The binder covered an exposed β-strand of a RiboL-PSP-HEPN domain-containing protein from Limnohabitans, together with a neighbouring strand, nearby loops and the target's N-terminal segment.

Target sequence: MDFVPKQLRDQWAPVVGNFIIEFGHIESAVKEVVRLSCLPSQFEVLRTLNFIKVADLAEAALKDWNAESFQIIKEAFSEINYIAKRRNIVAHNGFSIAVYESNDGDGMRYEIGMTAAYKAKDIFLQIKDLEQDTKSLTEIHEKIVDWIPPNRYELSKN

Starting 64-residue minibinder: KIYIIHIDFFNDELYATQYDDDRVVFVKIPADDFESLDFEEYILFIIRTVFSKLGLSDFLRFFR

Here is the predicted structure of the unmutated complex.
């Protein structure tokens, strides 16, 4: 028996799926930047690092290649790191119900979301949060691709 | 106050694991009670069951 109503699953599954897919695109793009920034023997070691460290290396490389875009690159990677923490919540947790007293009136309200149970006070992710994160990841992915100078692909052949 | 009810599956039973002081409370919800509910009825049933178990039944009057 499935006690999660079909409506809840149908509402969340596409949103979660799109978010995970788009985060995967960021992971691939970040790893590609690192590959293009170093020797093949160095990459064999670096590719085993956790995502945050690989992302830090990618940020540094993109900043070196695009000095005029330093601040925009910094902001994009700050957003990636923020979203990475939210991706971990989605990957490891089920649904929760937040119940609270309404600020607008005289009743209790509830919301459906995802959170680590013992950290619910810090992060409670709703559908709209994941939709916005997915949109941000799509935009950042396009920027990362544009920030790779074409000549880095020629250098990487050697 | 914000109350968090974390929904876990265990042996075909529903468990809620959150109270506002971060204590874990397990609430067993019979399967027969939610097979016929729509989405909102299902969620409200869980909330009512958990709050009743926790001695918070007075707050149930405020749900619409």
């Amino acid at each position: 028996m499935d006690f999660v109503p079909k409506q809840l699953r149908d509402q969340w599954a596409p949103v979660v799926g799109n978010f995970i897919i788009e985060f995967g695109h960021i992971e691939s793009a970040v790893k590609e930047v690192v590959r293009l920034s170093c020797l093949p023997s160095q990459f064999e070691v670096l590719r085993t690092l956790n995502f945050i460290k690989v992302a830090d290396l990618a940020e540094a490389a993109l900043k070196d290649w695009n000095a005029e875009s330093f601040q925009i690159i910094k902001e994009a990677f700050s957003e990636i790191n923020y979203i990475a923490k939210r991706r971990n919540i989605v990957a490891h947790n089920g649904f929760s119900i937040a119940v609270y007293e309404s600020n607008d009136g005289d009743g209790m309200r509830y919301e459906i979301g995802m959170t680590a149970a013992y950290k619910a006070k810090d992060i409670f992710l709703q559908i709209k949060d994941l939709e916005q994160d997915t949109k941000s990841l799509t935009e950042i992915h396009e920027k990362i691709v544009d920030w790779i100078p074409p000549n880095r692909y020629e250098l990487s052949k050697n | 106050k914000i109350y968090i009810i974390h929904i876990d599956f265990f042996n075909d039973e529903l468990y809620a694991t959150q109270y506002d002081d971060d204590r874990v409370v397990f609430v067993k919800i019979p399967a027969d009670d939610f097979e016929s509910l729509d989405f909102e009825e299902y969620i409200l049933f869980i909330i009512r069951t958990v709050f009743s178990k926790l001695g918070l039944s007075d707050f149930l009057r405020f749900f619409r």

All structures were predicted, and effects on binding were inferred from computed interfaces rather than measured.

In the starting design, the first template, the binder's first strand paired with the target through backbone hydrogen bonds from Tyr3, Ile5 and Ile7 to target Val99, Ile97 and Phe95, respectively. Its first helix covered target Ile97, Val99, Tyr110 and Ile112, and its second lay against target Met108. Below, residues belong to the binder unless assigned to the target.

Candidate 1 combined Lys1→Tyr, Ala31→Arg, Phe34→Leu and Asp38→Asn, and was expected to leave affinity about unchanged. Position 31 moved from target Met1 to target Phe3, while position 34 lost most of its packing and Tyr42 lost a hydrogen bond. These changes may have offset one another, with positions 1 and 38 remaining peripheral.

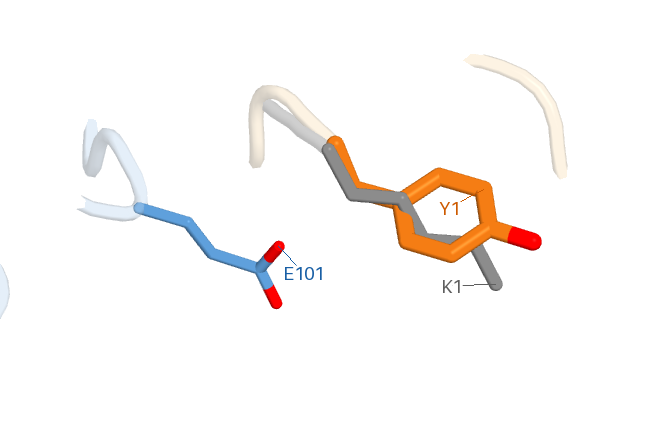
Lys1→Tyr near target Glu101, with the old side chain in gray, the new one in orange and target residues in blue. Only one of the repeated predictions is pictured each time, with dashes for its possible hydrogen bonds; the text counts only contacts that most of the models share.

Candidate 2, carrying Tyr3→Met, Phe9→Glu, Ile43→Lys and Ile46→Phe, was expected to reduce affinity. The complex could not be modelled reliably. Phe9 and Ile43 had covered hydrophobic target side chains, where burying a charge would probably be costly, but no mutation was tested alone.

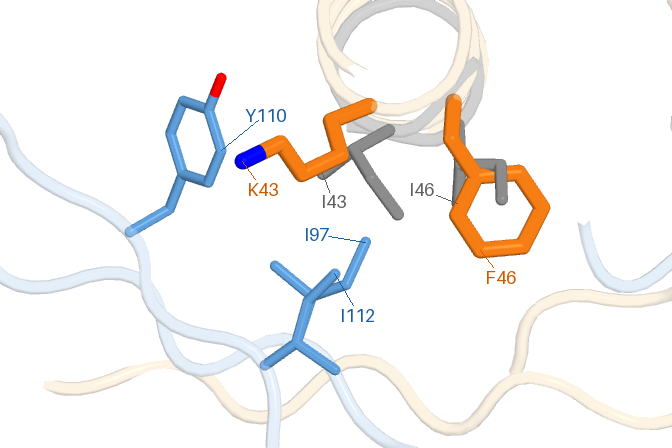
Ile43→Lys and Ile46→Phe with target Ile97, Tyr110 and Ile112.

Ile7→Leu, Phe9→Leu, Asp22→Asn and Ile43→Phe, in candidate 3, made little difference to predicted affinity. Leu7 kept the strand pairing, Leu9 still met target Phe3, and Phe43 added target Pro5 to the existing contacts. Position 22 stayed off the interface. Retaining hydrophobic character seemed sufficient in this combination.

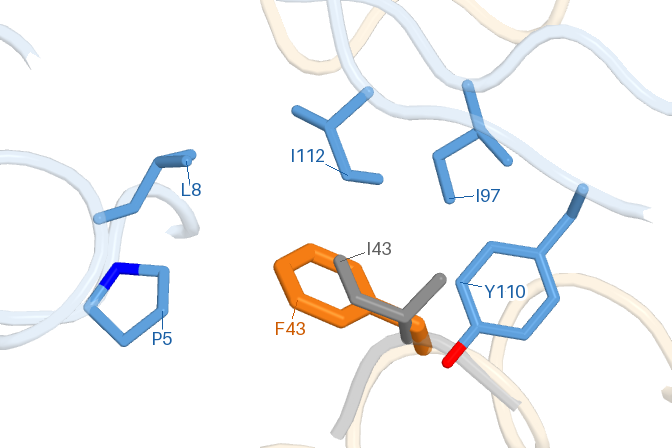
Ile43→Phe among target Pro5, Leu8, Ile97, Tyr110 and Ile112.

Candidate 4 introduced His6→Thr and was expected to preserve affinity. Threonine, like histidine, hydrogen-bonded to target Ser96, although packing against target Ala117 disappeared. A smaller polar side chain therefore appeared adequate.

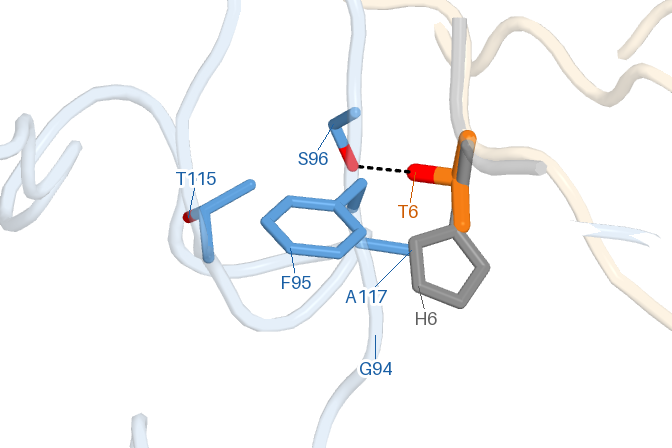
His6→Thr beside target Phe95, Ser96, Thr115 and Ala117.

Gln18→Asn, candidate 5, was predicted to be neutral for affinity. Neither amide at this second-strand position engaged the target consistently, and the loss of some packing by Phe9 and Phe39 carried no evident cost.

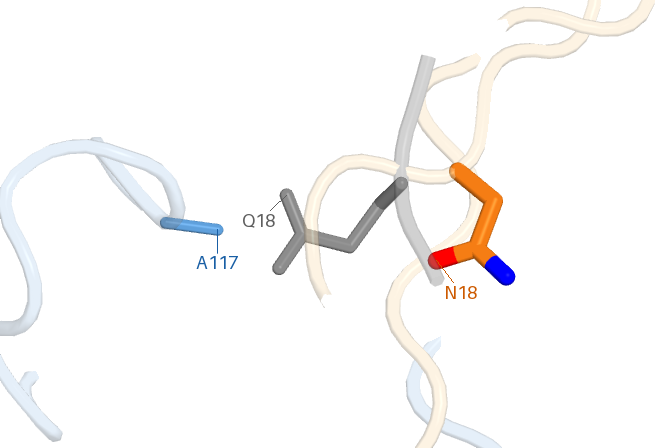
Gln18→Asn shown with target Ala117.

Candidate 6 carried Tyr42→Leu, which was expected to enhance affinity, and it became the template. In the first helix, tyrosine had contacted target Phe3 and Pro5 and hydrogen-bonded to the former's backbone; leucine retained only the proline contact. Elsewhere, Ile4 and Tyr19 gained target Tyr118 and Phe9 gained target Pro5, while packing against target Met1 and Ala117 was lost. The benefit may thus have come from a reseating of the binder.

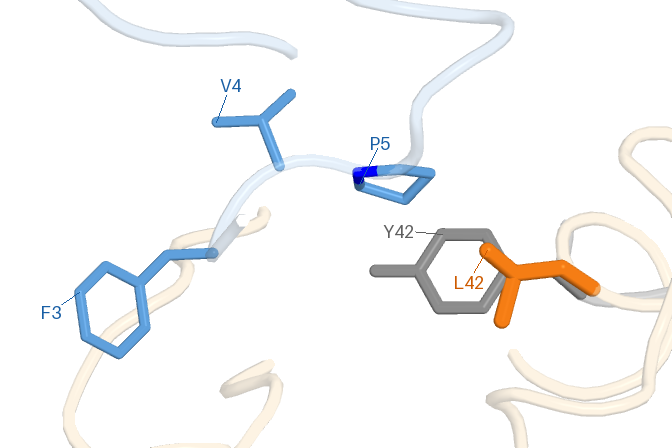
Tyr42→Leu beside target Phe3, Val4 and Pro5.

With Phe62→Leu, candidate 7 was expected to match the new template in affinity. Leucine stayed against target Gly107 and Met108 and added a backbone hydrogen bond to the latter, perhaps balanced by Ile4 parting from target Tyr118. The mutation was not retained.

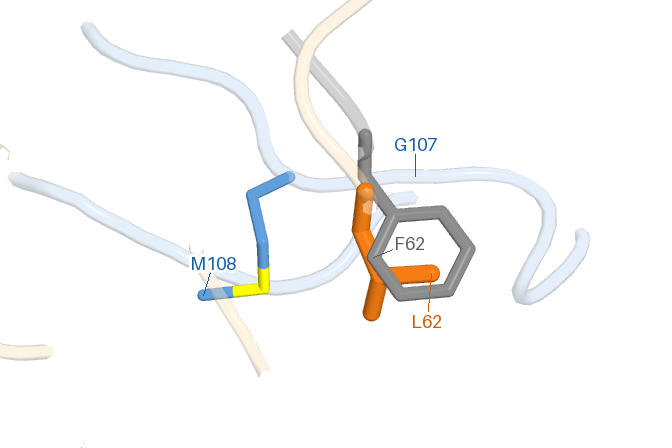
Phe62→Leu next to target Gly107 and Met108.

Phe39→Ile, Phe59→Val and Phe63→Met together were expected to enhance affinity, making candidate 8 the template. Ile39 kept the packing against target Gln7 and Leu8 and added a hydrogen bond from its backbone to that glutamine. In the second helix, Val59 settled against target Met108, which Phe59 had only grazed, while Phe62 drew away and position 63 gave up target Val99. Smaller side chains may have fitted better, although their separate contributions were unresolved.

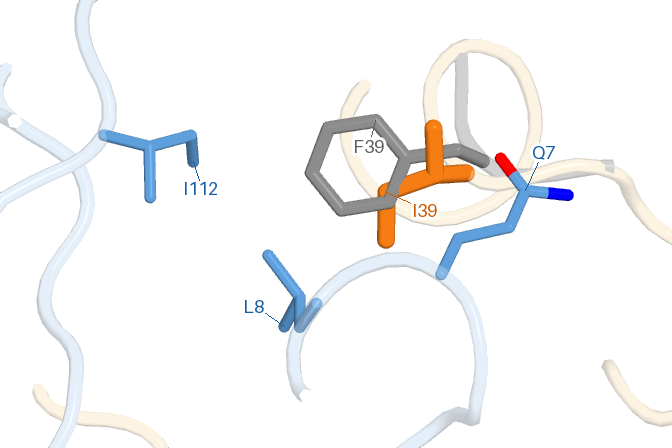
Phe39→Ile with target Gln7, Leu8 and Ile112.

Candidate 9 combined Tyr3→His, Phe9→Met, Ile46→Phe and Ile47→Trp, and was expected to reduce affinity sharply. No dependable binding arrangement emerged. Both isoleucines had rested on target Ile97, so large rings may have crowded the junction of helix and strand, though the first-strand mutations could also have contributed.

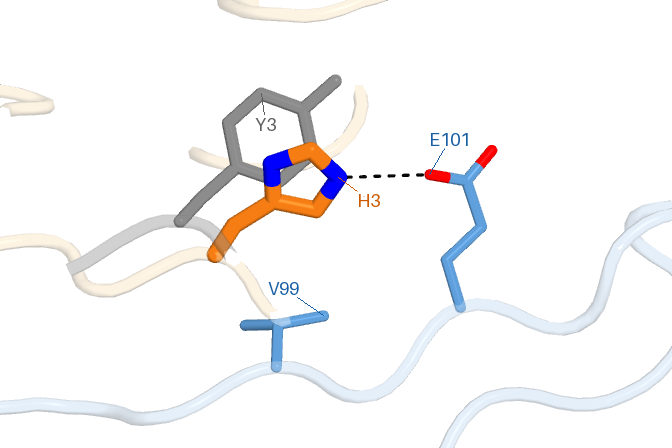
Tyr3→His near target Val99 and Glu101.

For candidate 10, with Lys1→Trp, Ile7→Met and Phe9→Leu, a large reduction in affinity was expected. Met7 kept the strand pairing and spread onto target Phe3 and Leu8, whereas position 9 lost target Val4 and Pro5, and His6 and Tyr19 lost target Tyr118. Trp1 remained marginal. Because Leu9 had been tolerated in candidate 3, its effect, if any, probably depended on context; the longer Met7 may have displaced its neighbours.

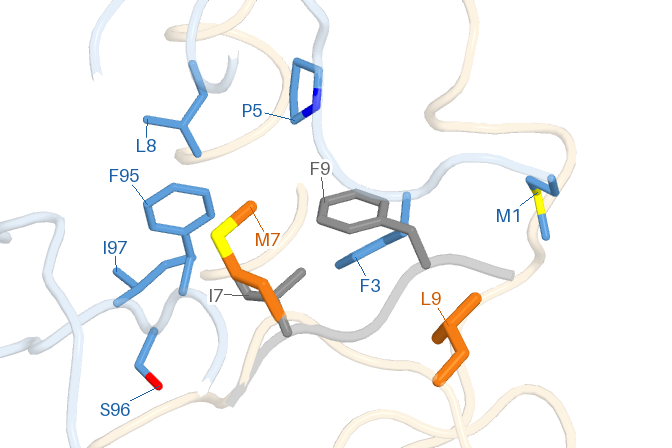
Ile7→Met and Phe9→Leu among target Phe3, Pro5, Leu8, Phe95 and Ile97.

Glu35→Leu left the predicted affinity of candidate 11 essentially unaltered. This loop position had no persistent target contact before or after, so the added hydrophobic surface apparently went unused.

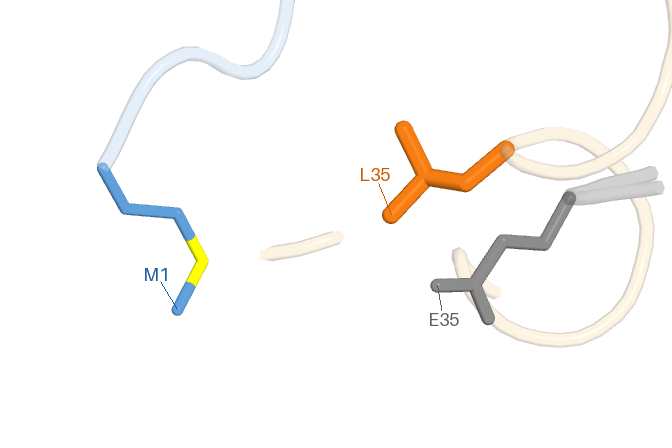
Glu35→Leu shown with target Met1.

Candidate 12 introduced Ile5→Pro, Glu35→Phe and Leu42→Ala, which were expected to reduce affinity greatly. The binder's placement became uncertain. Proline lacks an amide hydrogen and suits β-strands poorly, so disrupted pairing with target Ile97 was a plausible cause, although it was not isolated.

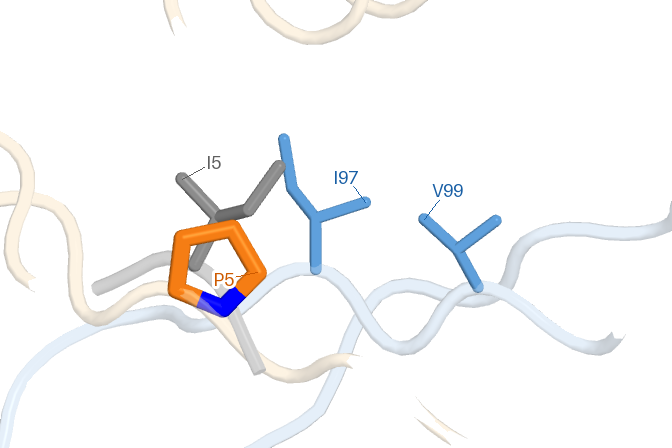
Ile5→Pro beside target Ile97 and Val99.

Ile5→Ser, Ile7→Phe and Tyr19→Lys, in candidate 13, were expected to reduce affinity severely. Without a trustworthy model of the complex, only the old contacts offered clues. The mutations removed strand-favoring isoleucines from the paired segment, along with the ring that had met target Tyr118.

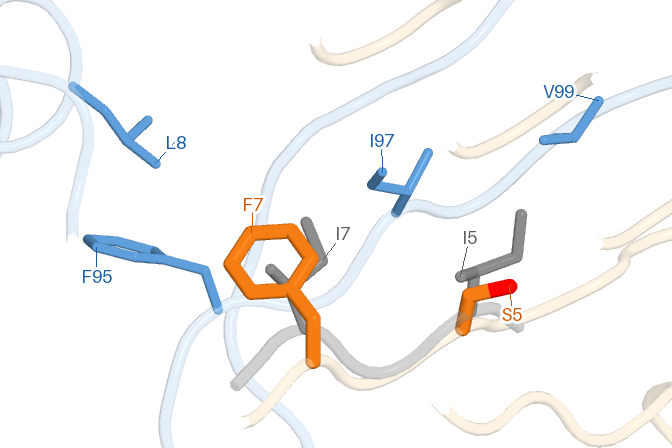
Ile7→Phe and Ile5→Ser with target Leu8, Phe95, Ile97 and Val99.

Candidate 14, comprising Ile7→Val, Asp20→Ala, Asp38→His and Ile39→Leu, was expected to reduce affinity. Val7 preserved the earlier contacts, positions 20 and 38 engaged little or not at all, and position 39 lost its hydrogen bond to target Gln7. However, Lys1 and Tyr3 gained hydrogen bonds to target Glu101, so the contacts did not clearly explain the decline.

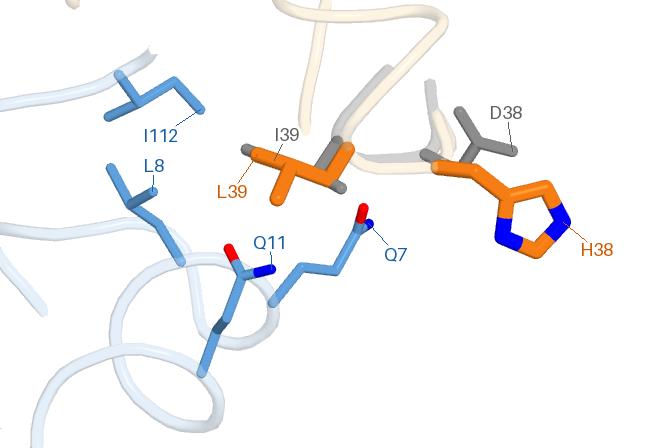
Ile39→Leu and Asp38→His near target Gln7, Leu8, Gln11 and Ile112.

In candidate 15, Ile4→Ala, Phe9→Arg and Phe62→Thr were expected to reduce affinity substantially. Ala4 no longer reached target Ala98, Arg9 kept target Phe3 but lost target Val4 and Pro5, and packing by His6 and Tyr19 against target Tyr118 disappeared. A new backbone hydrogen bond between Thr62 and target Met108 apparently could not make up for the thinner hydrophobic cover.

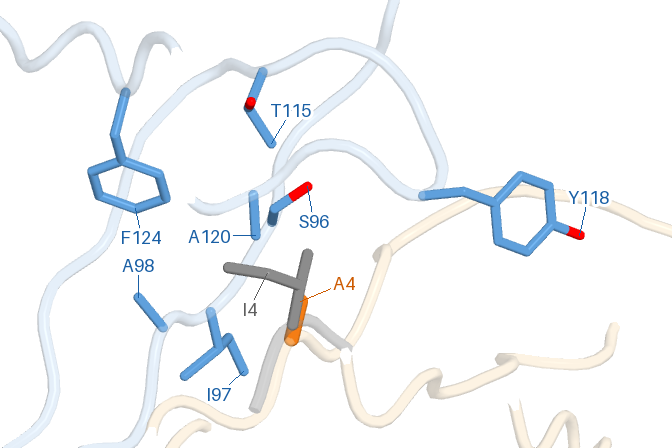
Ile4→Ala among target Ile97, Ala98, Tyr118, Ala120 and Phe124.

Ile46→Met alone, candidate 16, was expected to reduce affinity markedly. Isoleucine had packed against target Ile97, which methionine only brushed, and Tyr3 lost its packing against target Val99. This suggested that the site needed a compact, branched shape as well as hydrophobicity.

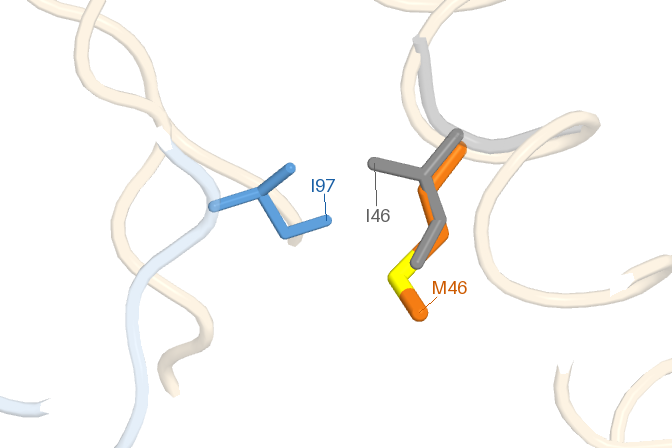
Ile46→Met beside target Ile97.

Candidate 17 combined Ala31→Arg, Phe34→Leu, Ile39→Phe and Leu42→Phe; it was expected to enhance affinity and became the template. Arg31 and the unchanged Glu35, at previously disengaged positions, now lay against target Phe3, which Leu34 skimmed. Phe39 exchanged target Gln7 for target Val4 while keeping target Leu8, and Phe42 covered target Val4 and Pro5, where leucine had by then made little contact. The two loop mutations had also appeared in neutral candidate 1, suggesting that the gain involved the new rings or the combination.

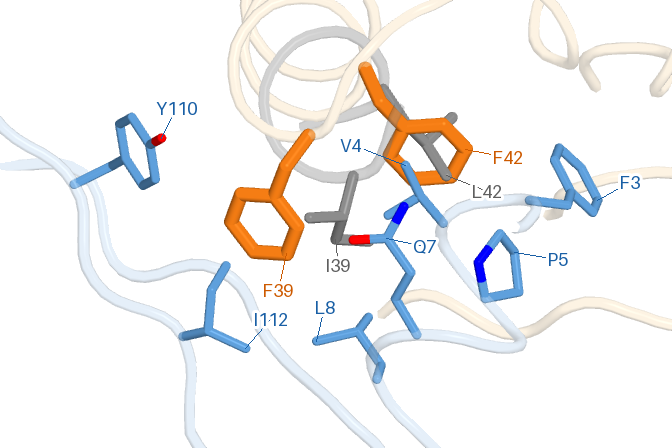
Ile39→Phe and Leu42→Phe with target Phe3, Val4, Pro5, Gln7 and Leu8.

Candidate 18 carried Glu35→Asp and was expected to reduce affinity. Aspartate kept the charge but, being a methylene shorter, scarcely reached target Phe3. Length seemed to matter now that this loop engaged the target, as it had not in candidate 11.

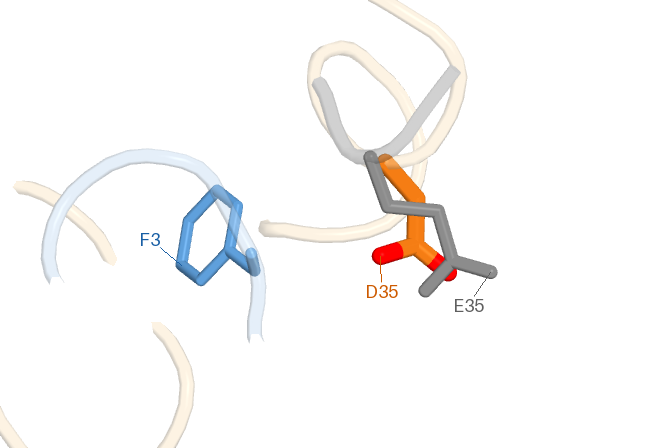
Glu35→Asp next to target Phe3.

Candidate 17 was the best design overall, with a confidently modelled interface and a large expected gain in affinity over the start. Its net mutations were Ala31→Arg, Phe34→Leu, Tyr42→Phe, Phe59→Val and Phe63→Met, position 39 having returned to phenylalanine.

Final sequence: KIYIIHIDFFNDELYATQYDDDRVVFVKIPRDDLESLDFEEFILFIIRTVFSKLGLSDVLRFMR

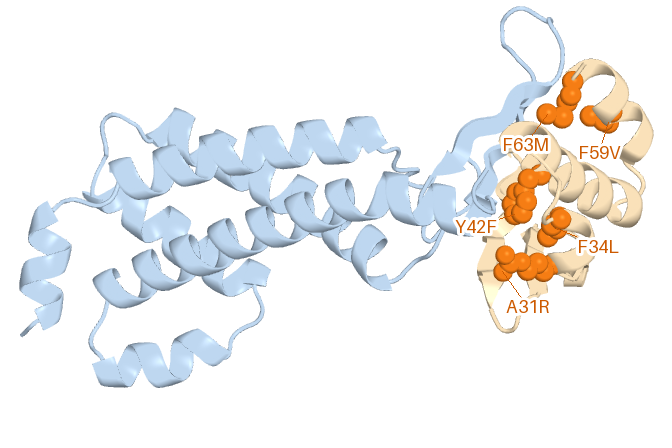
The final complex, with the target in pale blue, the binder in pale orange and side chains differing from the start as orange spheres.

Overall, the predictions favored a binder strand paired through positions 3, 5 and 7 with target Val99, Ile97 and Phe95. Along it, hydrophobic Ile4 met target Ala98, Tyr118 and Phe124, a polar residue at 6 bonded to target Ser96, and Phe9 covered target Phe3 and Pro5. Isoleucines at 43, 46 and 47 surrounded target Ile97, with the clearest shape preference at 46. The target's N-terminal segment was best served by phenylalanines at 39 and 42 together with long side chains at 31 and 35. At the margins, nonpolar Val59 and Met63 met target Met108, Tyr19 met target Tyr118, and Asp21 formed a salt bridge with target Lys119.

The predictions disfavored methionine at 46 and aspartate at 35 in the engaged loop. On the weaker evidence of combined mutations, they also argued against proline or serine at 5, alanine at 4, methionine or phenylalanine at 7, charges at 9 or 43, and bulky rings at 46 or 47.